Student: A tryptophan sits on a helix amid the site's nonpolar side chains. The target is an Activator of Hsp90 ATPase homologue 1/2-like C-terminal domain-containing protein from Bacilli, and the binder is a nanobody.

Target: METAADQKVIRKEVVVNAPLDFAWFAWTLGERVAIWFAPETVIDPKVGGAYELYFIPGNKNGMNTSGCKITKLEEKKELYFTWKGPDPFADVMNQENNLTEVRVHFEELGPEQTKVIVNHIGFQEDEAWAEAFEWHTNAWADVLGSLKTALETGKGDLCCQPD

Starting binder: QVKLEESGGGLVQAGRSLRLSCAASEHTFSKYIAGWFRQAPGKERESVAVILPGGSATSYADSVKGRFTISRDNAKKTLYLQMNSLKPEDTAVYYCAAFSVTARAGTSWGQGTQVTVSS

Modelled complex:
Amino acid sequence: METAADQKVIRKEVVVNAPLDFAWFAWTLGERVAIWFAPETVIDPKVGGAYELYFIPGNKNGMNTSGCKITKLEEKKELYFTWKGPDPFADVMNQENNLTEVRVHFEELGPEQTKVIVNHIGFQEDEAWAEAFEWHTNAWADVLGSLKTALETGKGDLCCQPD
Amino acid sequence: QVKLEESGGGLVQAGRSLRLSCAASEHTFSKYIAGWFRQAPGKERESVAVILPGGSATSYADSVKGRFTISRDNAKKTLYLQMNSLKPEDTAVYYCAAFSVTARAGTSWGQGTQVTVSS
Repeated sequence: METAADQKVIRKEVVVNAPLDFAWFAWTLGERVAIWFAPETVIDPKVGGAYELYFIPGNKNGMNTSGCKITKLEEKKELYFTWKGPDPFADVMNQENNLTEVRVHFEELGPEQTKVIVNHIGFQEDEAWAEAFEWHTNAWADVLGSLKTALETGKGDLCCQPD
Repeated sequence: QVKLEESGGGLVQAGRSLRLSCAASEHTFSKYIAGWFRQAPGKERESVAVILPGGSATSYADSVKGRFTISRDNAKKTLYLQMNSLKPEDTAVYYCAAFSVTARAGTSWGQGTQVTVSS
């Protein structure tokens, strides 16, 4: 029983004044992701590799995406990974057969300008999921703002090729 | 970063109640996920309760469900933990915390307040 017409999608985008390579590395290298997204990460940039974010440093018992994995990786074009919500939404979002998916697309607009598009899919229509959807919609705006600030004003790793 | 200060801890007999408060330094506190954590001697810090911005979504550790209630008053920049039916096992230093969904804003912790529950 499929209800494709009832699926909700969060779509957010940001244009960053940074080269495509640096936008790509900002999402795929754990030490770079840790600068703008979550303070601790475990990321193995290959299909089936980990994409785990830990929002509370030193506390592994919640508020993390442990067990989440990359489901698609097309270099400098697309990155898909499964997602877990914050603890208040764990009952609906964090069941292994009910994980949502984050889909990131990269568009080169120029040598120093990249568009980053996030589509977060898999939210169900019922009331329990509606609050999770609204919360993540607002959260993605903040997250992409952090990415933009980090890429455009940061020094060191985000502004440079990886070692 | 938001500065956080806990109050309301102390010595209390089992079965009684305490209410913890956490005062935040900034109005931006209203946009943070907030929570209470505790650490008993010789144990790791554990989550007790979490509340999202807006105050409608909460989560509780199994050991405190039905006894503890987290709430927030964004106008007063204050987070609360109502602790009822206290048990000796609830003895710990209690910390409030505010979490950003971005690494750049970071996580803020209070200094902690001692709660001691006597039998």

How do they meet?

Tutor: That tryptophan, target Trp135, touches all three binding loops, CDR1, CDR2 and CDR3. Every structure and binding effect here is a computed prediction, not a measurement. Numbering runs sequentially along each chain, with no antibody scheme. Each candidate mutates the best binder so far, the parent.

Student: In CDR2, Ser56 hydrogen-bonds to target Glu131, and Ser59 touches target Asp87 and Pro88. Do S56N and S59P strengthen binding?

Tutor: No, predicted binding gets weaker, so the parent stays. Binder Asn56 has no steady partner, and Pro59 keeps only target Asp87. Losing the hydrogen bond and the Pro88 contact may both matter.

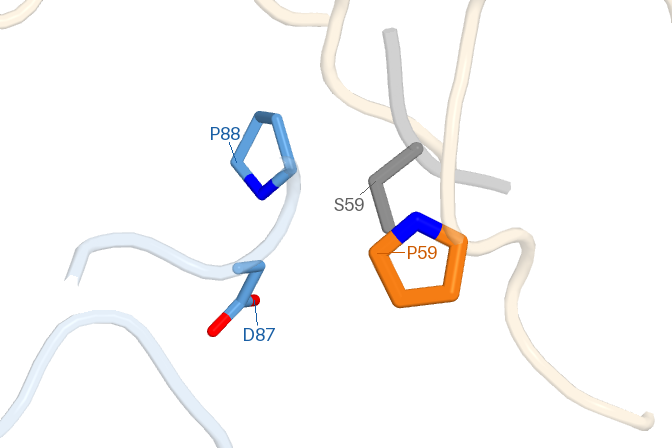
S59P beside target Asp87 and Pro88, with the old side chain gray, the new one orange and target residues blue. Only one of the repeated predictions is pictured each time, with dashes for its possible hydrogen bonds; only those that persist from model to model count as bonds in the text.

Student: CDR2's Leu52 touches target Pro86, Pro88, Phe89 and Trp135, and CDR3's Arg104 touches target Ala150. Do L52F and R104S make the binder stickier?

Tutor: No, it is modelled as far less sticky. Binder Ser104 hydrogen-bonds to target Ser146, but Phe52 trades target Pro88 and Phe89 for Met63. The ring may fit poorly in leucine's place, though the mutations aren't separated.

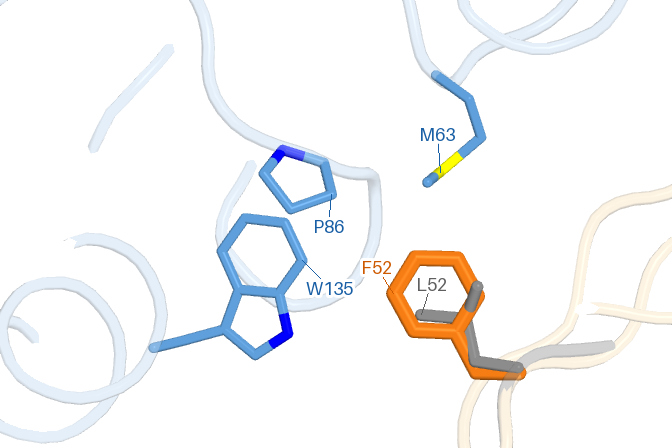
L52F near target Met63, Pro86 and Trp135, with the old binder laid onto the new pose.

Student: In CDR3, Val101 touches target Trp135, Ala139 and Val143, and Thr102 touches target Val143 and Ser146. Can you tell me whether V101A and T102I improve affinity?

Tutor: Predicted affinity drops. Binder Ala101 only grazes the surface, and Ile102 exchanges target Val143 for Asp142. Alanine is probably too small to cover this nonpolar patch.

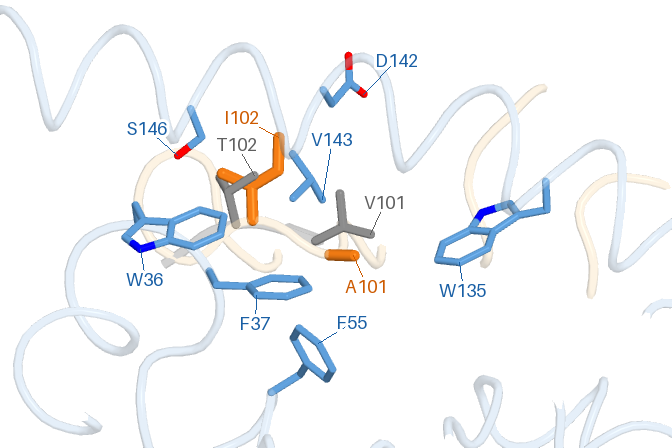
V101A and T102I near target Trp135, Asp142, Val143 and Ser146.

Student: CDR3's Phe99 rests on target Ile56, and Thr102 still meets target Val143 and Ser146. Are F99I and T102V expected to increase affinity?

Tutor: Yes, an increase is expected, and this becomes the parent. Both positions keep their partners, while Ile99 adds target Met63 and Val102 adds target Asp142. Branched aliphatic side chains may fit more snugly, but neither earns the credit alone.

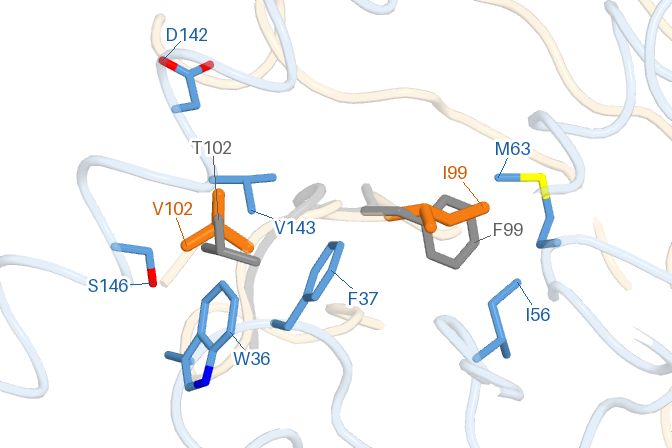
F99I and T102V near target Ile56, Met63, Asp142 and Val143.

Student: Binder Val50 touches target Pro88, and Val101 touches target Trp135. Binder Ala57 grazes target Pro88 and Glu131, as Ser100 does target Phe55. Which way does binding move with V50L, A57H, S100I and V101E?

Tutor: Sharply downward, in the prediction. Leu50 shifts to target Met63 and Asp87, His57 takes over binder Ser56's hydrogen bond to target Glu131, and Ile100 has no lasting contact. Glu101 lies against target Phe55 and Trp135, where burying a charge is plausibly costly.

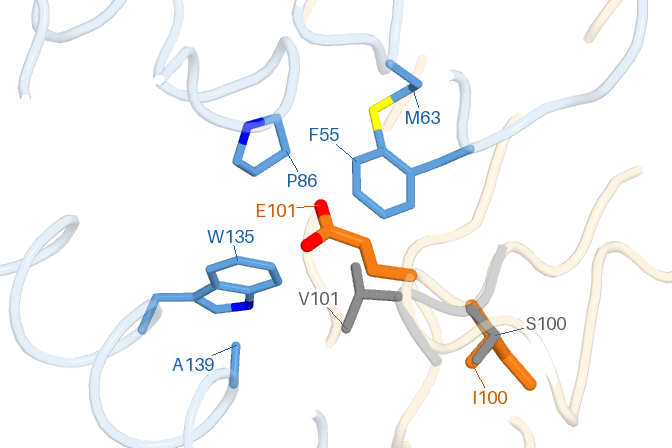
V101E and S100I near target Phe55, Trp135 and Ala139.

Student: CDR2's Gly54 has no steady contact, and CDR3's Thr107 hydrogen-bonds to the backbone of target Phe55. Which binds more strongly, the parent or G54S with T107V?

Tutor: The candidate is predicted stronger and becomes the parent. Ser54 still has no partner, while Val107 rests on target Ile56, as do binder framework residues Phe37 and Trp109. Extending that nonpolar cluster may outweigh the lost hydrogen bond.

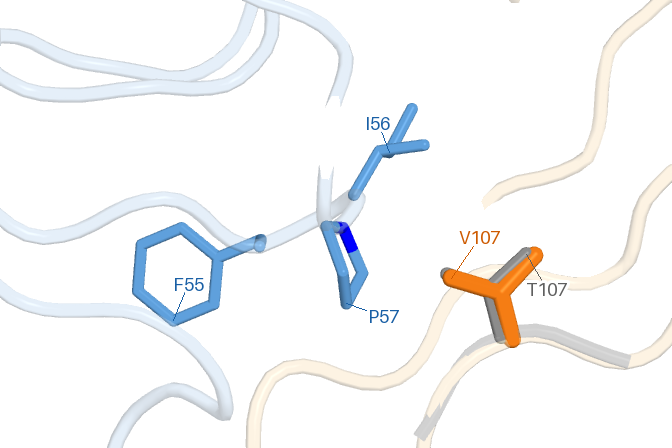
T107V beside target Phe55, Ile56 and Pro57.

Student: Binder Ser59 touches target Asp87 and Pro88, and Ile99 touches target Ile56 and Met63. Do S59E and I99L strengthen binding?

Tutor: No, computed binding gets much weaker. The binder docks differently, with Leu99 against target Phe22, Arg32 and Leu151. Repulsion between Glu59 and target Asp87 could disfavor the original pose.

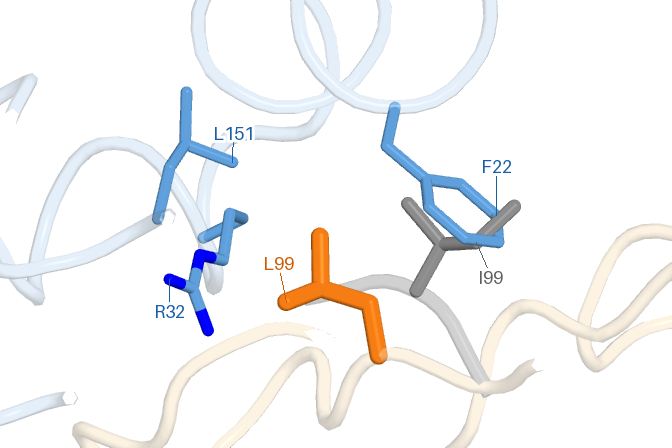
I99L near target Phe22, Arg32 and Leu151, with the old binder laid onto the new pose.

Student: With Ile99 on target Ile56 and Met63, and Val102 on target Val143 and Ser146, do the reversions I99F and V102T make the binder stickier?

Tutor: No, it is predicted to be far less sticky. Both positions keep the same partners, so the contacts don't explain the loss, though it agrees with the earlier gain from the opposite mutations.

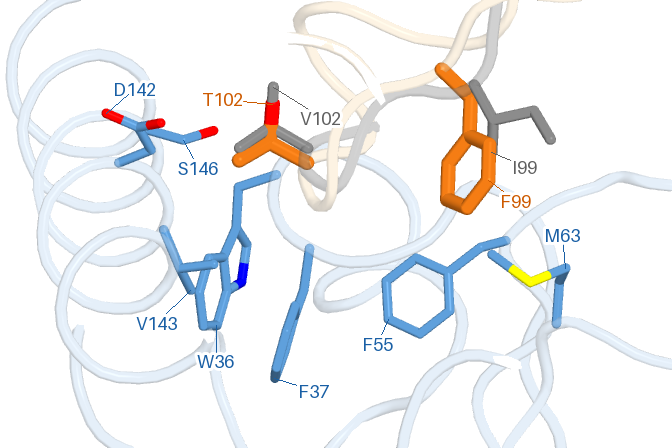
I99F and V102T near target Met63, Val143 and Ser146.

Student: CDR1's Ile33 touches target Met63, Pro86 and Trp135. CDR3's Ala103 nestles along target Ile35 to Pro39, with backbone hydrogen bonds to Trp36 and Phe37. Val102 meets target Val143 and Ser146, and Val107 meets target Ile56. Do I33F, V102F, A103S and V107Y improve affinity?

Tutor: No, predicted affinity drops steeply. Phe33 adds target Pro88, Phe102 leaves target Ser146, and Tyr107 moves to target Pro57. Ser103 loses the backbone bonds, perhaps because the new rings keep CDR3 from seating.

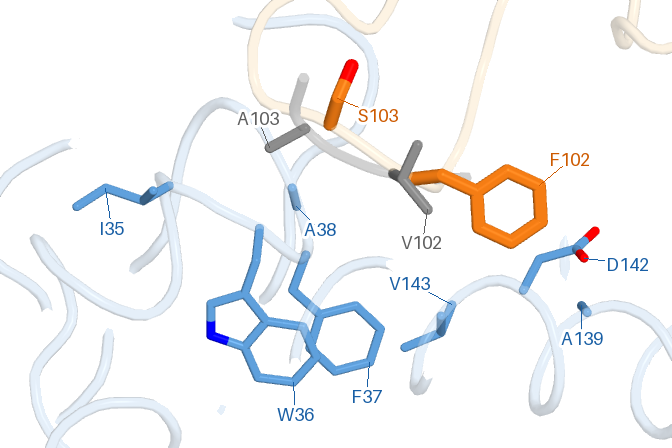
A103S and V102F near target Trp36, Phe37, Asp142 and Val143.

Student: Binder Leu52 now touches target Pro88 and Phe89, while Ser100 brushes target Phe55. Are L52F and S100G expected to increase affinity?

Tutor: No, a decrease is expected. Phe52 reaches target Phe89 and Trp135 but again loses Pro88, suggesting that leucine fits better. Gly100 keeps its faint contact and may loosen the loop.

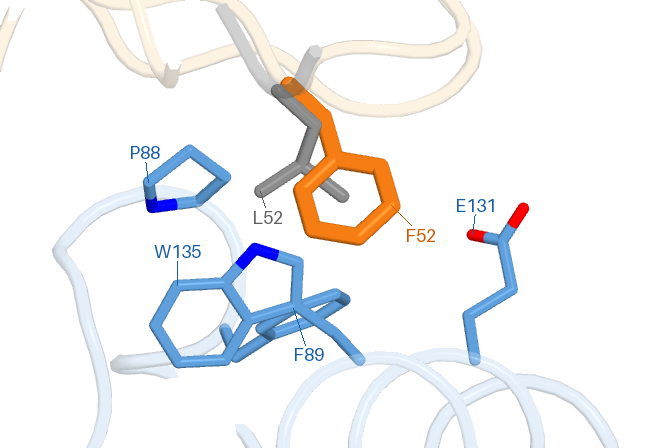
L52F among target Pro88, Phe89, Glu131 and Trp135.

Student: CDR1's Lys31 and Tyr32 lack steady contacts. Binder Val101 touches target Trp135, and Val102 touches target Val143 and Ser146. Which way does binding move with K31R, Y32L, V101P and V102T?

Tutor: Upward in the prediction, making this the parent. Arg31 and Leu32 remain unpartnered, while Pro101 adds target Ala139 and Thr102 adds target Asp142. Binder Pro53 also reaches target Trp135, and Ser56 regains its hydrogen bond. Proline may stiffen CDR3 while offering the helix a nonpolar ring.

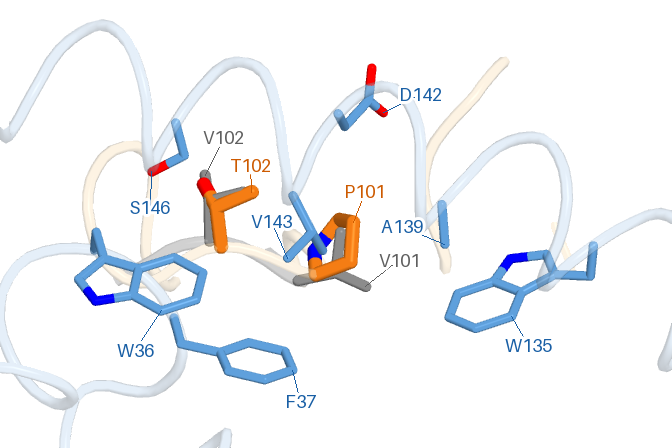
V101P and V102T near target Trp135, Ala139, Asp142 and Val143.

Student: Binder Val50 touches target Pro88, and Ala103 bonds to the backbone of target Trp36 and Phe37. How does V50R with A103V rank against the parent?

Tutor: The parent is predicted to bind far more strongly. Arg50 gains a salt bridge with target Asp87, but Val103 loses the bond to target Trp36. Valine's branch may hinder close backbone approach, or arginine may be costly to bury.

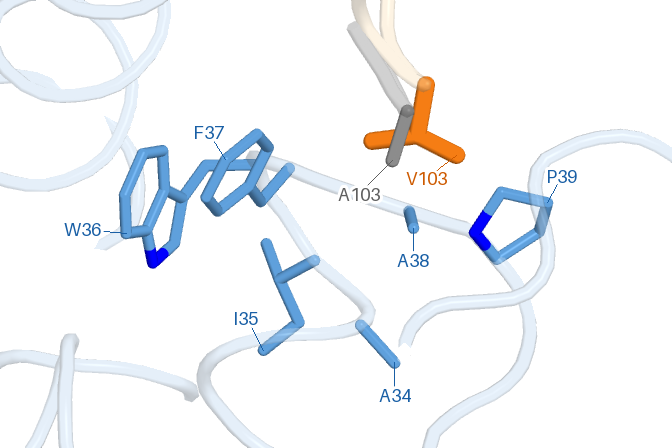
A103V beside target Trp36, Phe37, Ala38 and Pro39.

Student: Binder Leu52 sits on target Pro88 and Phe89, and Ile99 on target Ile56 and Met63. Do L52T and I99L strengthen binding?

Tutor: No, modelled binding gets weaker. The partners are unchanged and offer no explanation. Threonine's smaller nonpolar surface or leucine's different branching might be responsible.

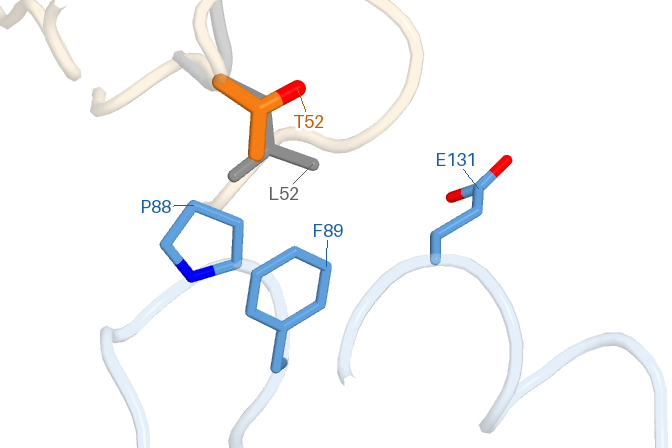
L52T beside target Pro88, Phe89 and Glu131.

Student: Binder Ser100 skims target Phe55, and Thr102 touches target Asp142, Val143 and Ser146. Do S100I and T102K make the binder stickier?

Tutor: No, much less sticky by prediction. Ile100 finds no steady partner, and Lys102 loses target Val143. Nearby, Pro101 leaves target Trp135 and Ala103 loses its bond to target Phe37, suggesting that the larger side chains unseat the loop.

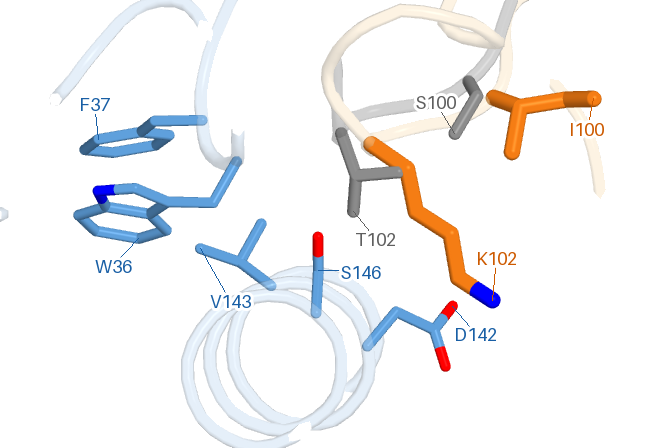
S100I and T102K with target Phe37, Asp142, Val143 and Ser146.

Student: Binder Pro101 rests on target Trp135 and Ala139, beside Thr102 on target Asp142, Val143 and Ser146. Can you say whether P101E and T102L improve affinity?

Tutor: Computed affinity drops greatly, and the pose shifts. Leu102 reaches target Phe55, Trp83 and Trp135, but Glu101 lies near target Asp142. Those like charges probably repel.

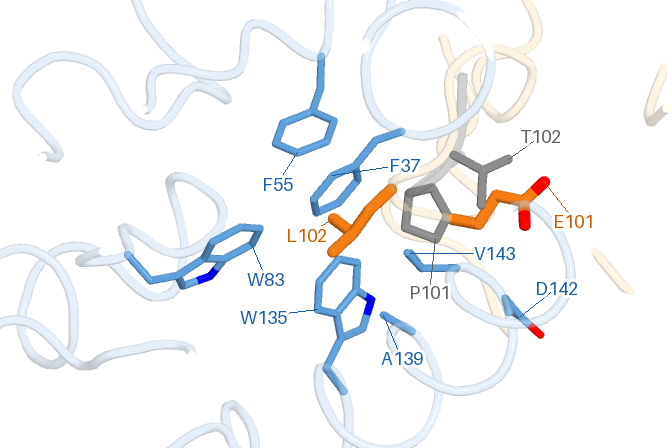
P101E and T102L among target Phe55, Trp83, Trp135 and Asp142.

Student: Binder Ser56 hydrogen-bonds to target Glu131, and Ser100 lightly touches target Phe55. Are S56G and S100P expected to increase affinity?

Tutor: No, little change is expected, so the parent stays. Gly56 and Pro100 only graze those partners. The hydrogen bond seems dispensable, unless proline offsets its loss.

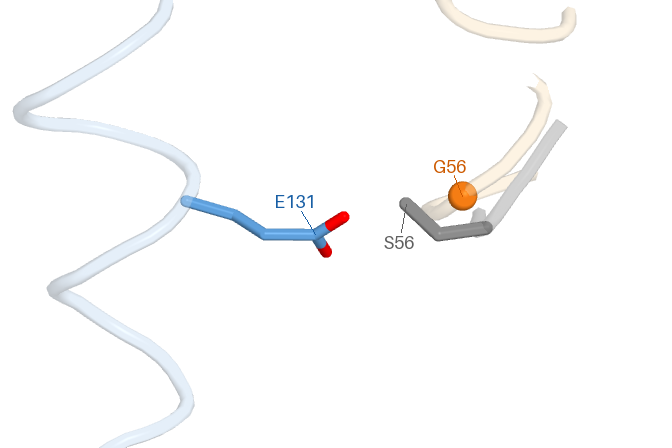
S56G beside target Glu131.

Student: Binder Arg31 has no steady partner, and Pro101 touches target Trp135 and Ala139. Which way does binding move with R31K and P101V?

Tutor: Far downward, as modelled. Lys31 stays unpartnered, Val101 exchanges target Ala139 for Val143, and Thr102 loses target Asp142. This suggests that proline positions the loop, although an indirect effect of Arg31 remains possible.

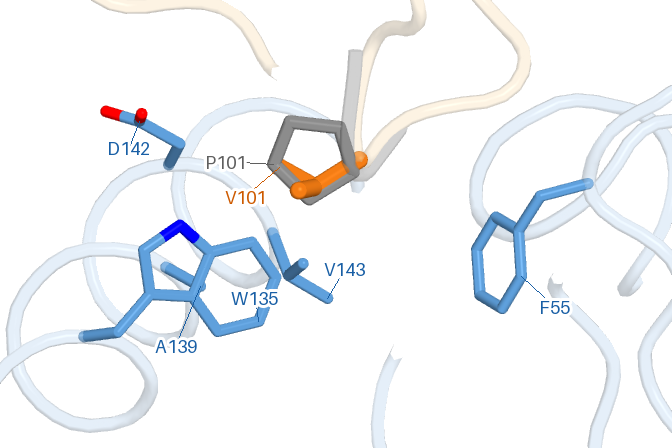
P101V near target Trp135, Ala139, Asp142 and Val143.

Student: CDR2's Pro53 touches target Trp135, and Ile99 touches target Ile56 and Met63. How does P53D with I99E rank against the parent?

Tutor: The parent is predicted to bind much more strongly. The candidate adopts another pose, where both new carboxylates form salt bridges with target Arg32, and Asp53 nears the like charge of target Glu31. The original nonpolar patches probably accommodate these charges poorly.

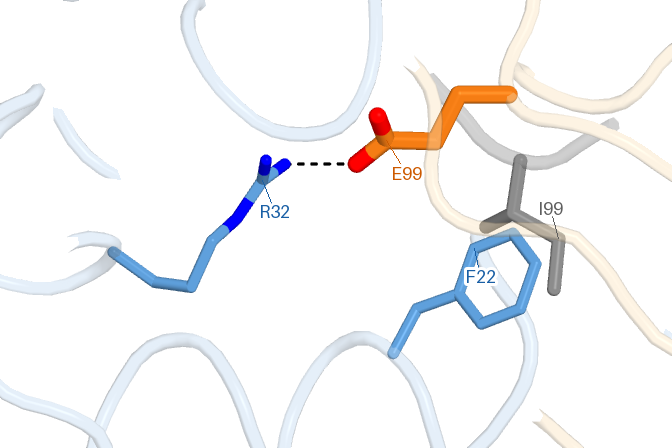
I99E near target Phe22 and Arg32, with the old binder laid onto the new pose.

Student: Which design is best overall?

Tutor: The one carrying K31R, Y32L, G54S, F99I, V101P and T107V, with position 102 back to threonine. It is predicted to bind far better than the start, and its interface is modelled with confidence.

Best binder: QVKLEESGGGLVQAGRSLRLSCAASEHTFSRLIAGWFRQAPGKERESVAVILPSGSATSYADSVKGRFTISRDNAKKTLYLQMNSLKPEDTAVYYCAAISPTARAGVSWGQGTQVTVSS

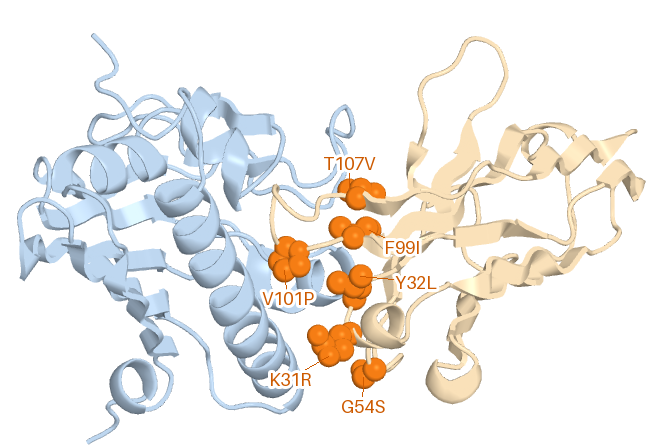
The whole final complex, with the target pale blue, the binder pale orange and side chains that differ from the start as orange spheres.

Student: What does this target want from a binder?

Tutor: The predictions favor compact, mostly nonpolar side chains, though mutations come in groups, so individual roles are inferred. In CDR3, they favor Ile99 against target Ile56 and Met63, Val107 against target Ile56, and Pro101 against target Trp135 and Ala139. Position 102 suits threonine or valine beside target Val143, and a small Ala103 lets the backbone pair with target Trp36 and Phe37.

Elsewhere, they favor keeping binder Ile33 and Pro53 on target Trp135, and binder Val50, Leu52 and Ser59 around target Pro88. They disfavor candidates with acidic residues at binder positions 53, 59, 99 or 101, phenylalanine at 52 or 99, or larger side chains at 50, 102 or 103. New salt bridges and hydrogen bonds do not appear to make up for disturbing that close fit.